Side-chain recognition between a minibinder and sigma-70

The target was RNA polymerase subunit sigma-70 from Verrucomicrobiota, possibly a single domain of it: MKPSEAAQFESLLQQHGGIIRKVAFGYARNESDRKDLMQDILLQLWKAYPRYSPDGPFSTWMYRIALNVSISYLRKHTRPGRETVQFDESQHDIAPEQSSPPEMEERLTMLRQVIGKCPPLDRALLLLYLDDRSYREIASVLGLTETNVATKLSRLKERLRRELTDYANN

The starting design was a 70-residue minibinder: EVEEKKKELREARARYLEFLDRPSKVDYENLSDEEQEKWTSQYVLLKMELREAKDRLKEAIKKEEEKKKQ

The site was mostly helical. It combined the target's nonpolar Met110, Val114, Leu130 and Leu164 with charged residues such as Arg107, Asp132, Lys157 and Arg161. The binder met it mainly with its second helix, assisted by its first helix and a loop. Below, residues numbered above 100 belong to the target and all others to the binder.

All structures and effects on binding were computed, not measured. Each variant carried one swap and was compared with the working design, the best found up to that point.

Leu20Gln changed a residue of the binder's first helix that lay against the target's Arg107. The variant was predicted to bind more weakly. Glutamine only grazed the arginine, which suggests that leucine's nonpolar surface was the better partner for the hydrocarbon stem of that side chain.

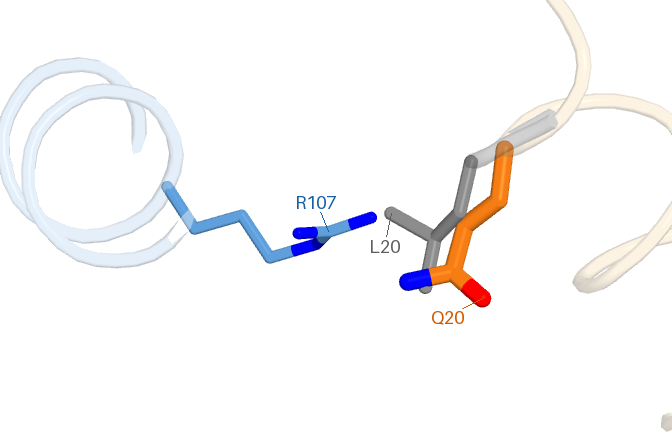
Leu20Gln beside Arg107, with the old side chain in gray, the new one in orange and target residues in blue. In every panel, a dashed line is a polar contact in that particular model; a bond that most other predictions lack is treated as absent in the text.

Tyr43Leu replaced a ring on the second helix that rested on the target's Arg107 and Met110. Predicted affinity decreased sharply, and the variant could not be placed reliably on the target. Leucine is hydrophobic, but it probably lacked the reach and flat face needed to cover both residues.

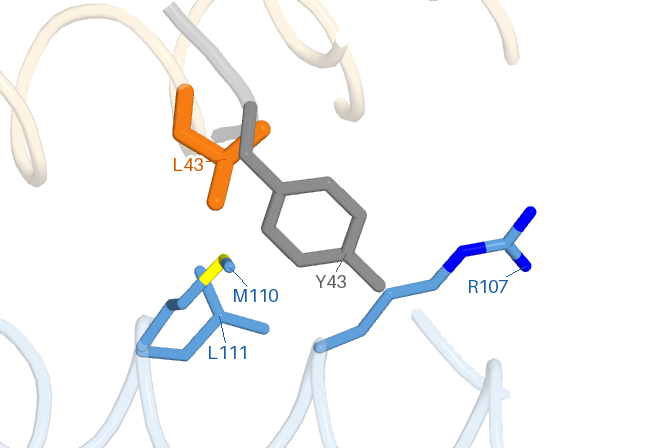
Tyr43Leu with the target's Arg107, Met110 and Leu111.

Arg51Tyr altered a side chain that hydrogen-bonded to the backbone of the target's Tyr129 and Arg133 and leaned on Tyr129 and Asp132. Predicted affinity was essentially unchanged, and arginine was retained. The binder adopted a different pose, with the tyrosine against Tyr129 and Leu130 and hydrogen-bonded to Asp132. A long side chain with a polar tip could apparently engage this region in another way.

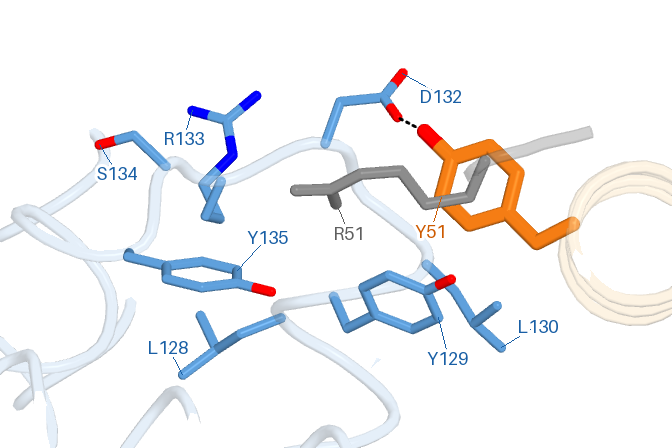
Position 51 in Arg51Tyr, near the target's Tyr129, Leu130, Asp132 and Arg133.

Lys38Arg exchanged one positive residue for another beside Asn170, at the target's C-terminus. The variant was predicted to bind about as well as the working design and was not adopted. Arginine touched Ala168 as well as Asn170, but extra contact at this edge seemed to matter little.

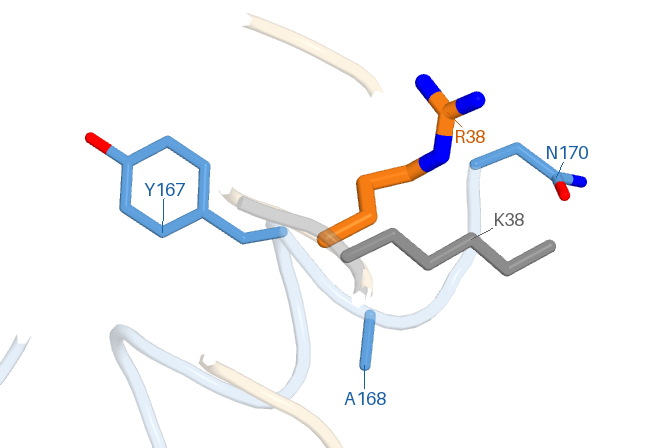
Lys38Arg alongside the target's Tyr167, Ala168 and Asn170.

Ser41Met lengthened a small side chain that sat against the target's Leu164 and Ala168. The variant was predicted to bind far more weakly, and no dependable binding geometry emerged. Although the neighbors were nonpolar, the helices probably approached too closely here to admit methionine.

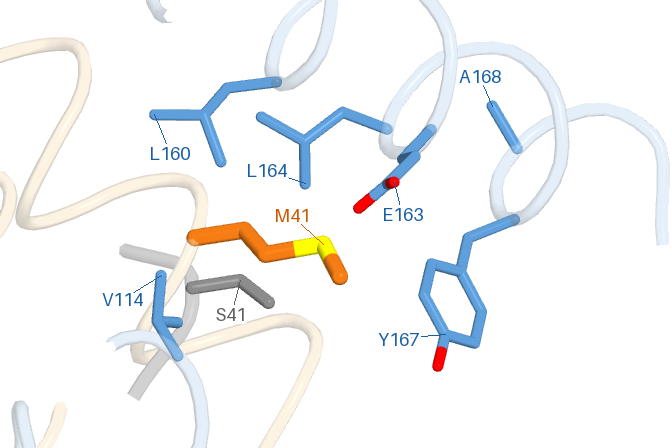
Ser41Met among the target's Leu160, Leu164, Tyr167 and Ala168.

Arg51His put a short polar ring in place of the arginine that bonded to the backbone of the target's Tyr129 and Arg133. Predicted affinity fell steeply, and the binder's position became uncertain. Histidine can form hydrogen bonds, but it may have been too short to reach the partners available to arginine or tyrosine.

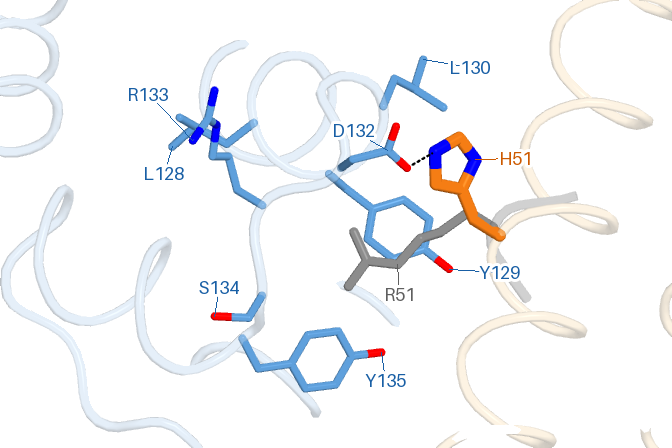
Arg51His facing the target's Tyr129, Asp132 and Arg133.

Leu45His changed a residue nestled against the target's Arg161 and Leu164. The variant was predicted to bind more weakly. Histidine kept only a faint contact with Leu164, and the binder's Ser41 lost touch with Ala168. Thr40 gained a hydrogen bond to Gln113, and Met48 reached Leu160 and Arg161, but these did not compensate. A flat, polar ring presumably fitted this nonpolar patch less well than leucine.

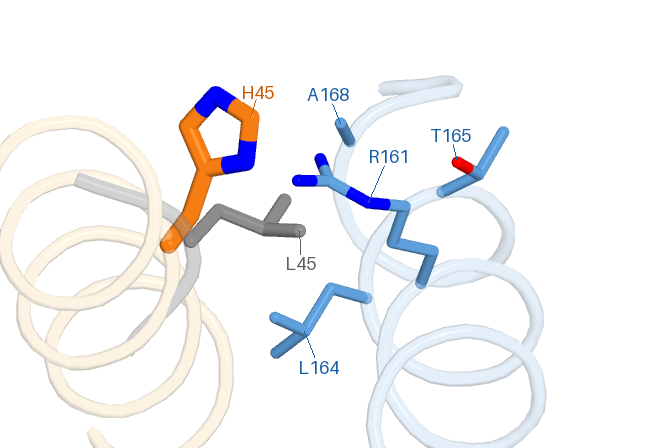
Leu45His next to the target's Arg161 and Leu164.

Ser41Ile introduced a branched hydrophobic residue where serine met the target's Leu164 and Ala168. A large decrease in affinity was predicted. Isoleucine contacted Leu160, Leu164 and Tyr167, but the binder shifted. Despite some new contacts elsewhere, Tyr28 lost its hydrogen bond to Gln113, Thr40 and Tyr43 no longer rested on Met110, and Glu37 came near the like-charged Glu163. The added bulk seemed to be accommodated at the expense of the wider interface.

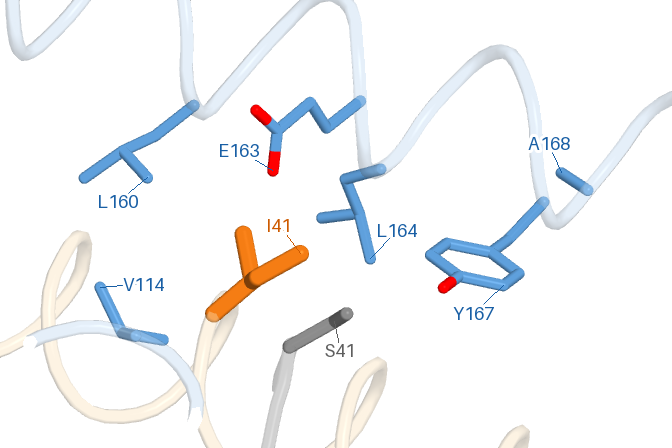
Ser41Ile with the target's Leu160, Glu163, Leu164 and Tyr167.

Leu45Phe offered a larger nonpolar side chain to the surface that leucine covered on the target's Arg161 and Leu164. This variant was predicted to bind much more weakly, and its placement was unreliable. Taken with histidine, it suggested that shape mattered as well as polarity, since neither ring could stand in for leucine.

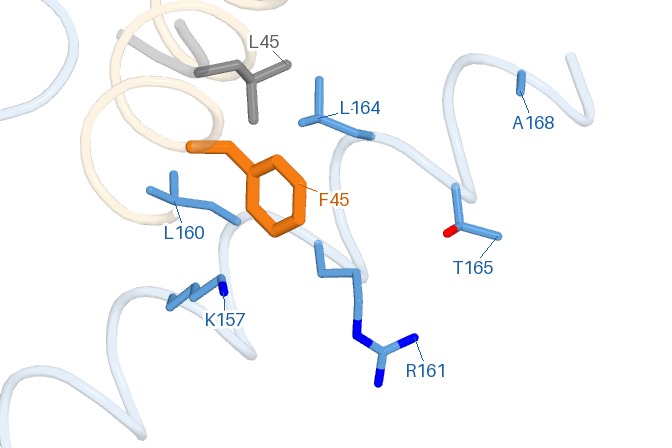
Leu45Phe near the target's Arg161, Leu164 and Thr165.

Ser41Val made a more modest enlargement of the serine facing the target's Leu164 and Ala168. Predicted affinity decreased greatly, with no trustworthy model of the complex. Even valine appeared too bulky, although methionine, isoleucine and valine all also removed the serine hydroxyl, so size was not tested alone.

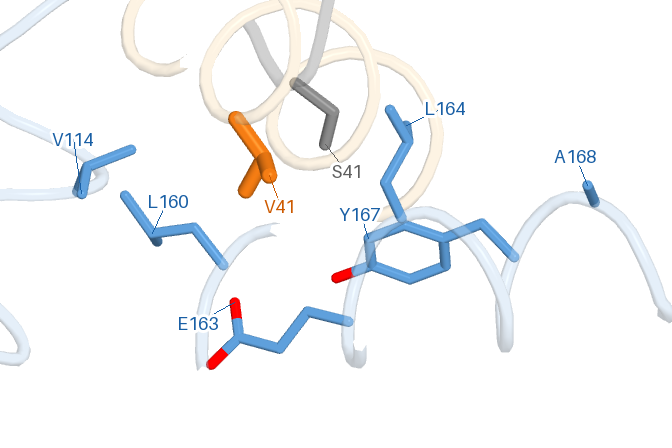
Ser41Val opposite the target's Leu164, Tyr167 and Ala168.

Arg51Leu placed a purely aliphatic residue where arginine had bonded to the target's backbone at Tyr129 and Arg133. The variant was predicted to bind far more weakly and had no well-defined position on the target. Leucine offered neither the reach nor the polar tip shared by arginine and tyrosine, which probably explained the loss.

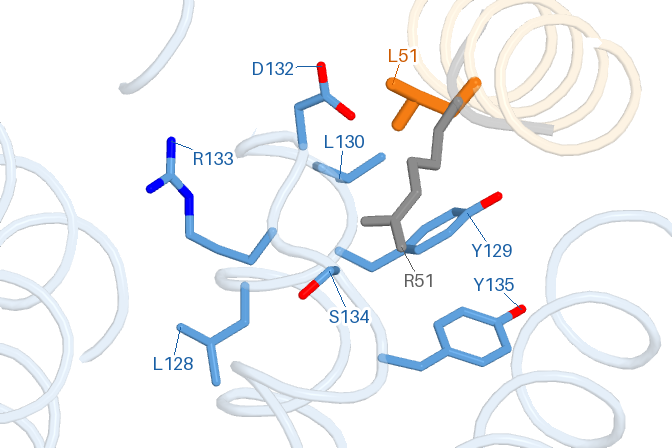
Arg51Leu beside the target's Tyr129, Leu130, Asp132 and Arg133.

Tyr43Thr kept a hydroxyl but removed the ring lying on the target's Arg107 and Met110. Predicted affinity dropped heavily, and the docking arrangement was left in doubt. Together with the leucine variant, this pointed to the aromatic surface as the useful part of tyrosine.

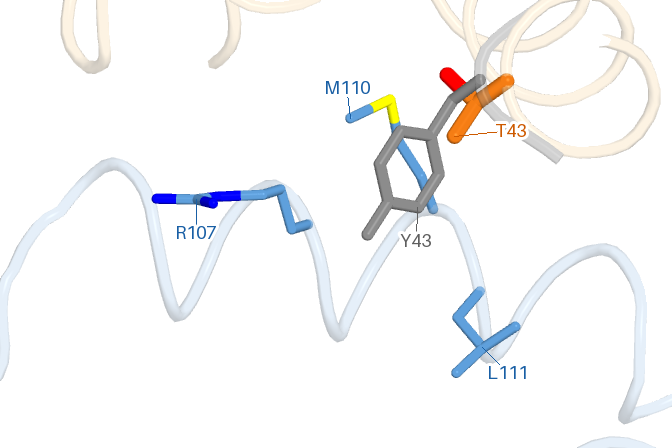
Tyr43Thr, laid onto the earlier design's pose, with the target's Arg107, Met110 and Leu111.

Glu37Gln neutralized a side chain that touched the target's Tyr167 and hydrogen-bonded to it. The variant was predicted to bind more tightly and became the working design. Glutamine stayed against Tyr167 without the hydrogen bond, while the binder's Gln42 gained one to the backbone of Ala168 and Met48 reached Leu160. Removing the charge may have lowered the cost of shedding water at the interface and let the helix settle.

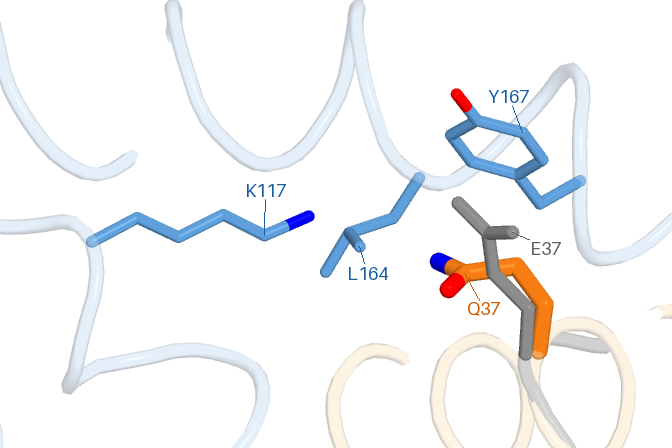
Glu37Gln with the target's Lys117, Leu164 and Tyr167.

Leu45Pro, made with Gln37 now in place, changed the leucine that contacted the target's Arg161 and Leu164. A much weaker interaction was predicted, and no credible bound arrangement was found. Proline lacks the backbone amide hydrogen that a helix needs, so it probably distorted the main binding helix besides removing leucine's contacts.

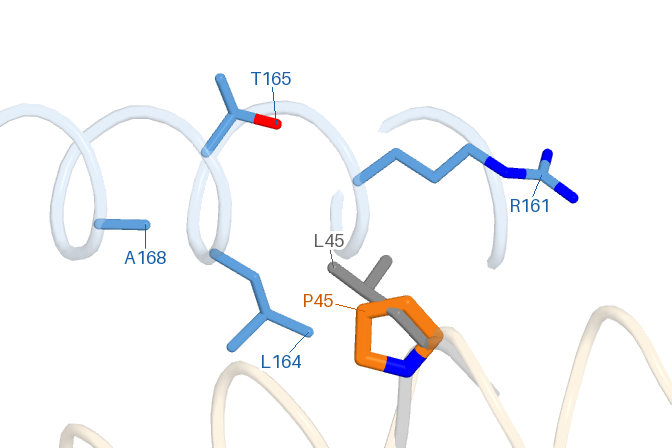
Leu45Pro across from the target's Arg161 and Leu164.

Thr40Ala trimmed a residue that, in the working design, touched the target's Met110 and hydrogen-bonded to Gln113. Predicted affinity increased, and the swap was carried forward with Gln37. Alanine lay against both residues without the hydrogen bond. The binder's Phe19 now reached Met110 and Val44 reached Leu111, although Met48 lost Leu160. The smaller residue, which also favors helices, probably allowed a snugger fit against this target helix.

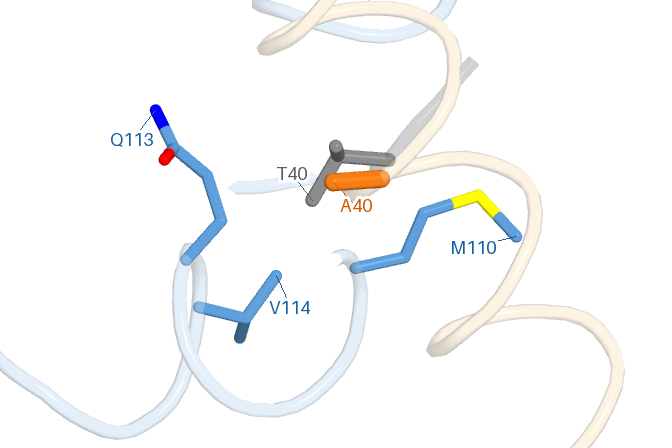
Thr40Ala by the target's Met110, Gln113 and Val114.

Tyr43Trp enlarged the ring that covered the target's Arg107 and Met110. The variant was predicted to bind more weakly. Tryptophan kept both contacts and added Leu111, but Phe19 lost Met110 and Val44 lost Leu111. The decline was milder than with leucine or threonine in the earlier design, suggesting that an aromatic ring suited the position but an oversized one displaced its neighbors.

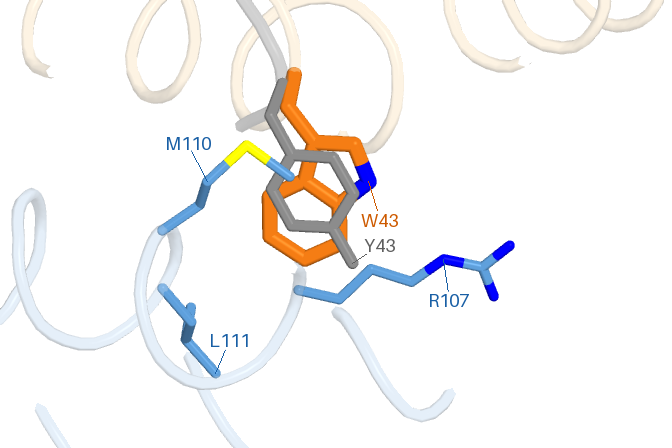
Tyr43Trp against the target's Arg107, Met110 and Leu111.

Arg51Phe substituted a nonpolar ring for the arginine bonded to the backbone of the target's Tyr129 and Arg133. Predicted affinity decreased. Phenylalanine touched Tyr129, Leu130 and Asp132 but formed no hydrogen bond. Across the swaps here, a long side chain seemed to keep the binder seated, and a polar tip seemed necessary to match arginine.

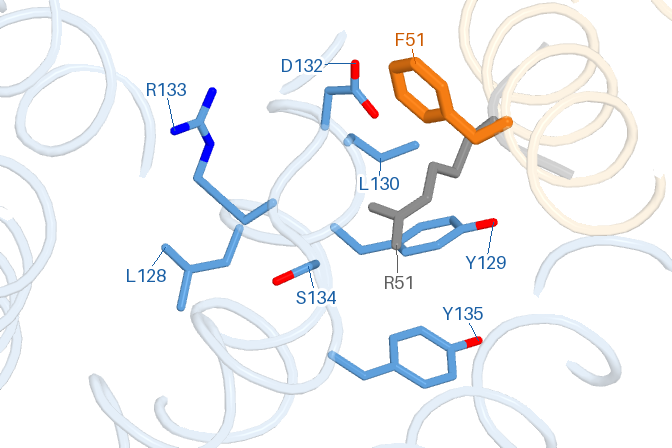
Arg51Phe near the target's Tyr129, Leu130 and Asp132.

Tyr28Phe removed the hydroxyl from a binder loop residue that lay on the target's Glu106, Thr109 and Met110 and made a backbone hydrogen bond with Glu106. Predicted affinity held steady, and tyrosine stayed. Phenylalanine preserved all of these contacts, implying that the hydroxyl contributed little in this design.

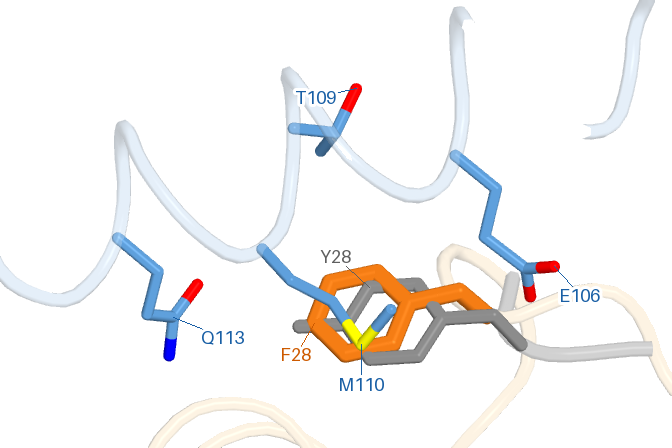
Tyr28Phe with the target's Glu106, Thr109, Met110 and Gln113.

Lys67Arg changed a residue near the binder's C-terminus that had no lasting contact with the target. The variant was predicted to bind about equally well and was not kept. Arginine likewise stayed clear of the target. Lys38 lost its contact with Asn170, a distant change with no evident explanation.

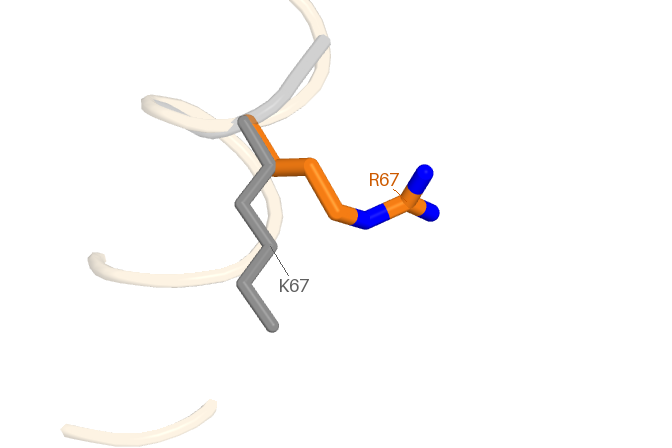
Lys67Arg, with no target residue close enough to be drawn.

The best design overall combined Glu37Gln and Thr40Ala. It was predicted to bind far more tightly than the starting design, with a confidently modelled interface.

Its sequence was: EVEEKKKELREARARYLEFLDRPSKVDYENLSDEEQQKWASQYVLLKMELREAKDRLKEAIKKEEEKKKQ

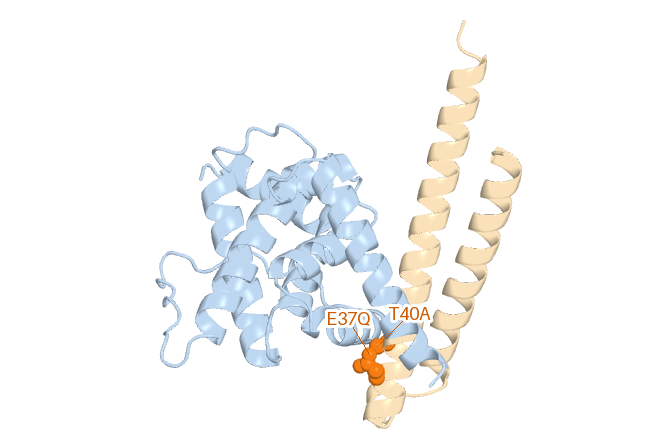
The final complex, with the target in pale blue, the binder in pale orange, and the changed side chains Gln37 and Ala40 as orange spheres.

The predictions favored a binder whose second helix fitted closely against the target, with small residues at positions 40 and 41: alanine facing Met110 and Gln113, and serine facing Leu164 and Ala168. Position 43 was best served by tyrosine over Arg107 and Met110, and position 45 by leucine against Arg161 and Leu164. Leucine at 20, either tested aromatic ring at 28 and neutral glutamine at 37 supported this core. Position 51 called for a long side chain with a hydrogen-bonding tip, with arginine reaching the target's backbone and tyrosine serving comparably in another pose. Val44's nonpolar contacts and the salt bridges from Glu52 to Lys157 and Arg161 and from Lys54 to Asp132 were also present, but were not tested.

The predictions disfavored larger hydrophobic residues at 41, rings or proline at 45, smaller or larger replacements at 43, short or wholly nonpolar side chains at 51, and glutamine at 20. Both retained swaps gave up a hydrogen bond of their own while contacts formed elsewhere, so the fit of the whole helix appeared to count for more than the bonds made at those positions.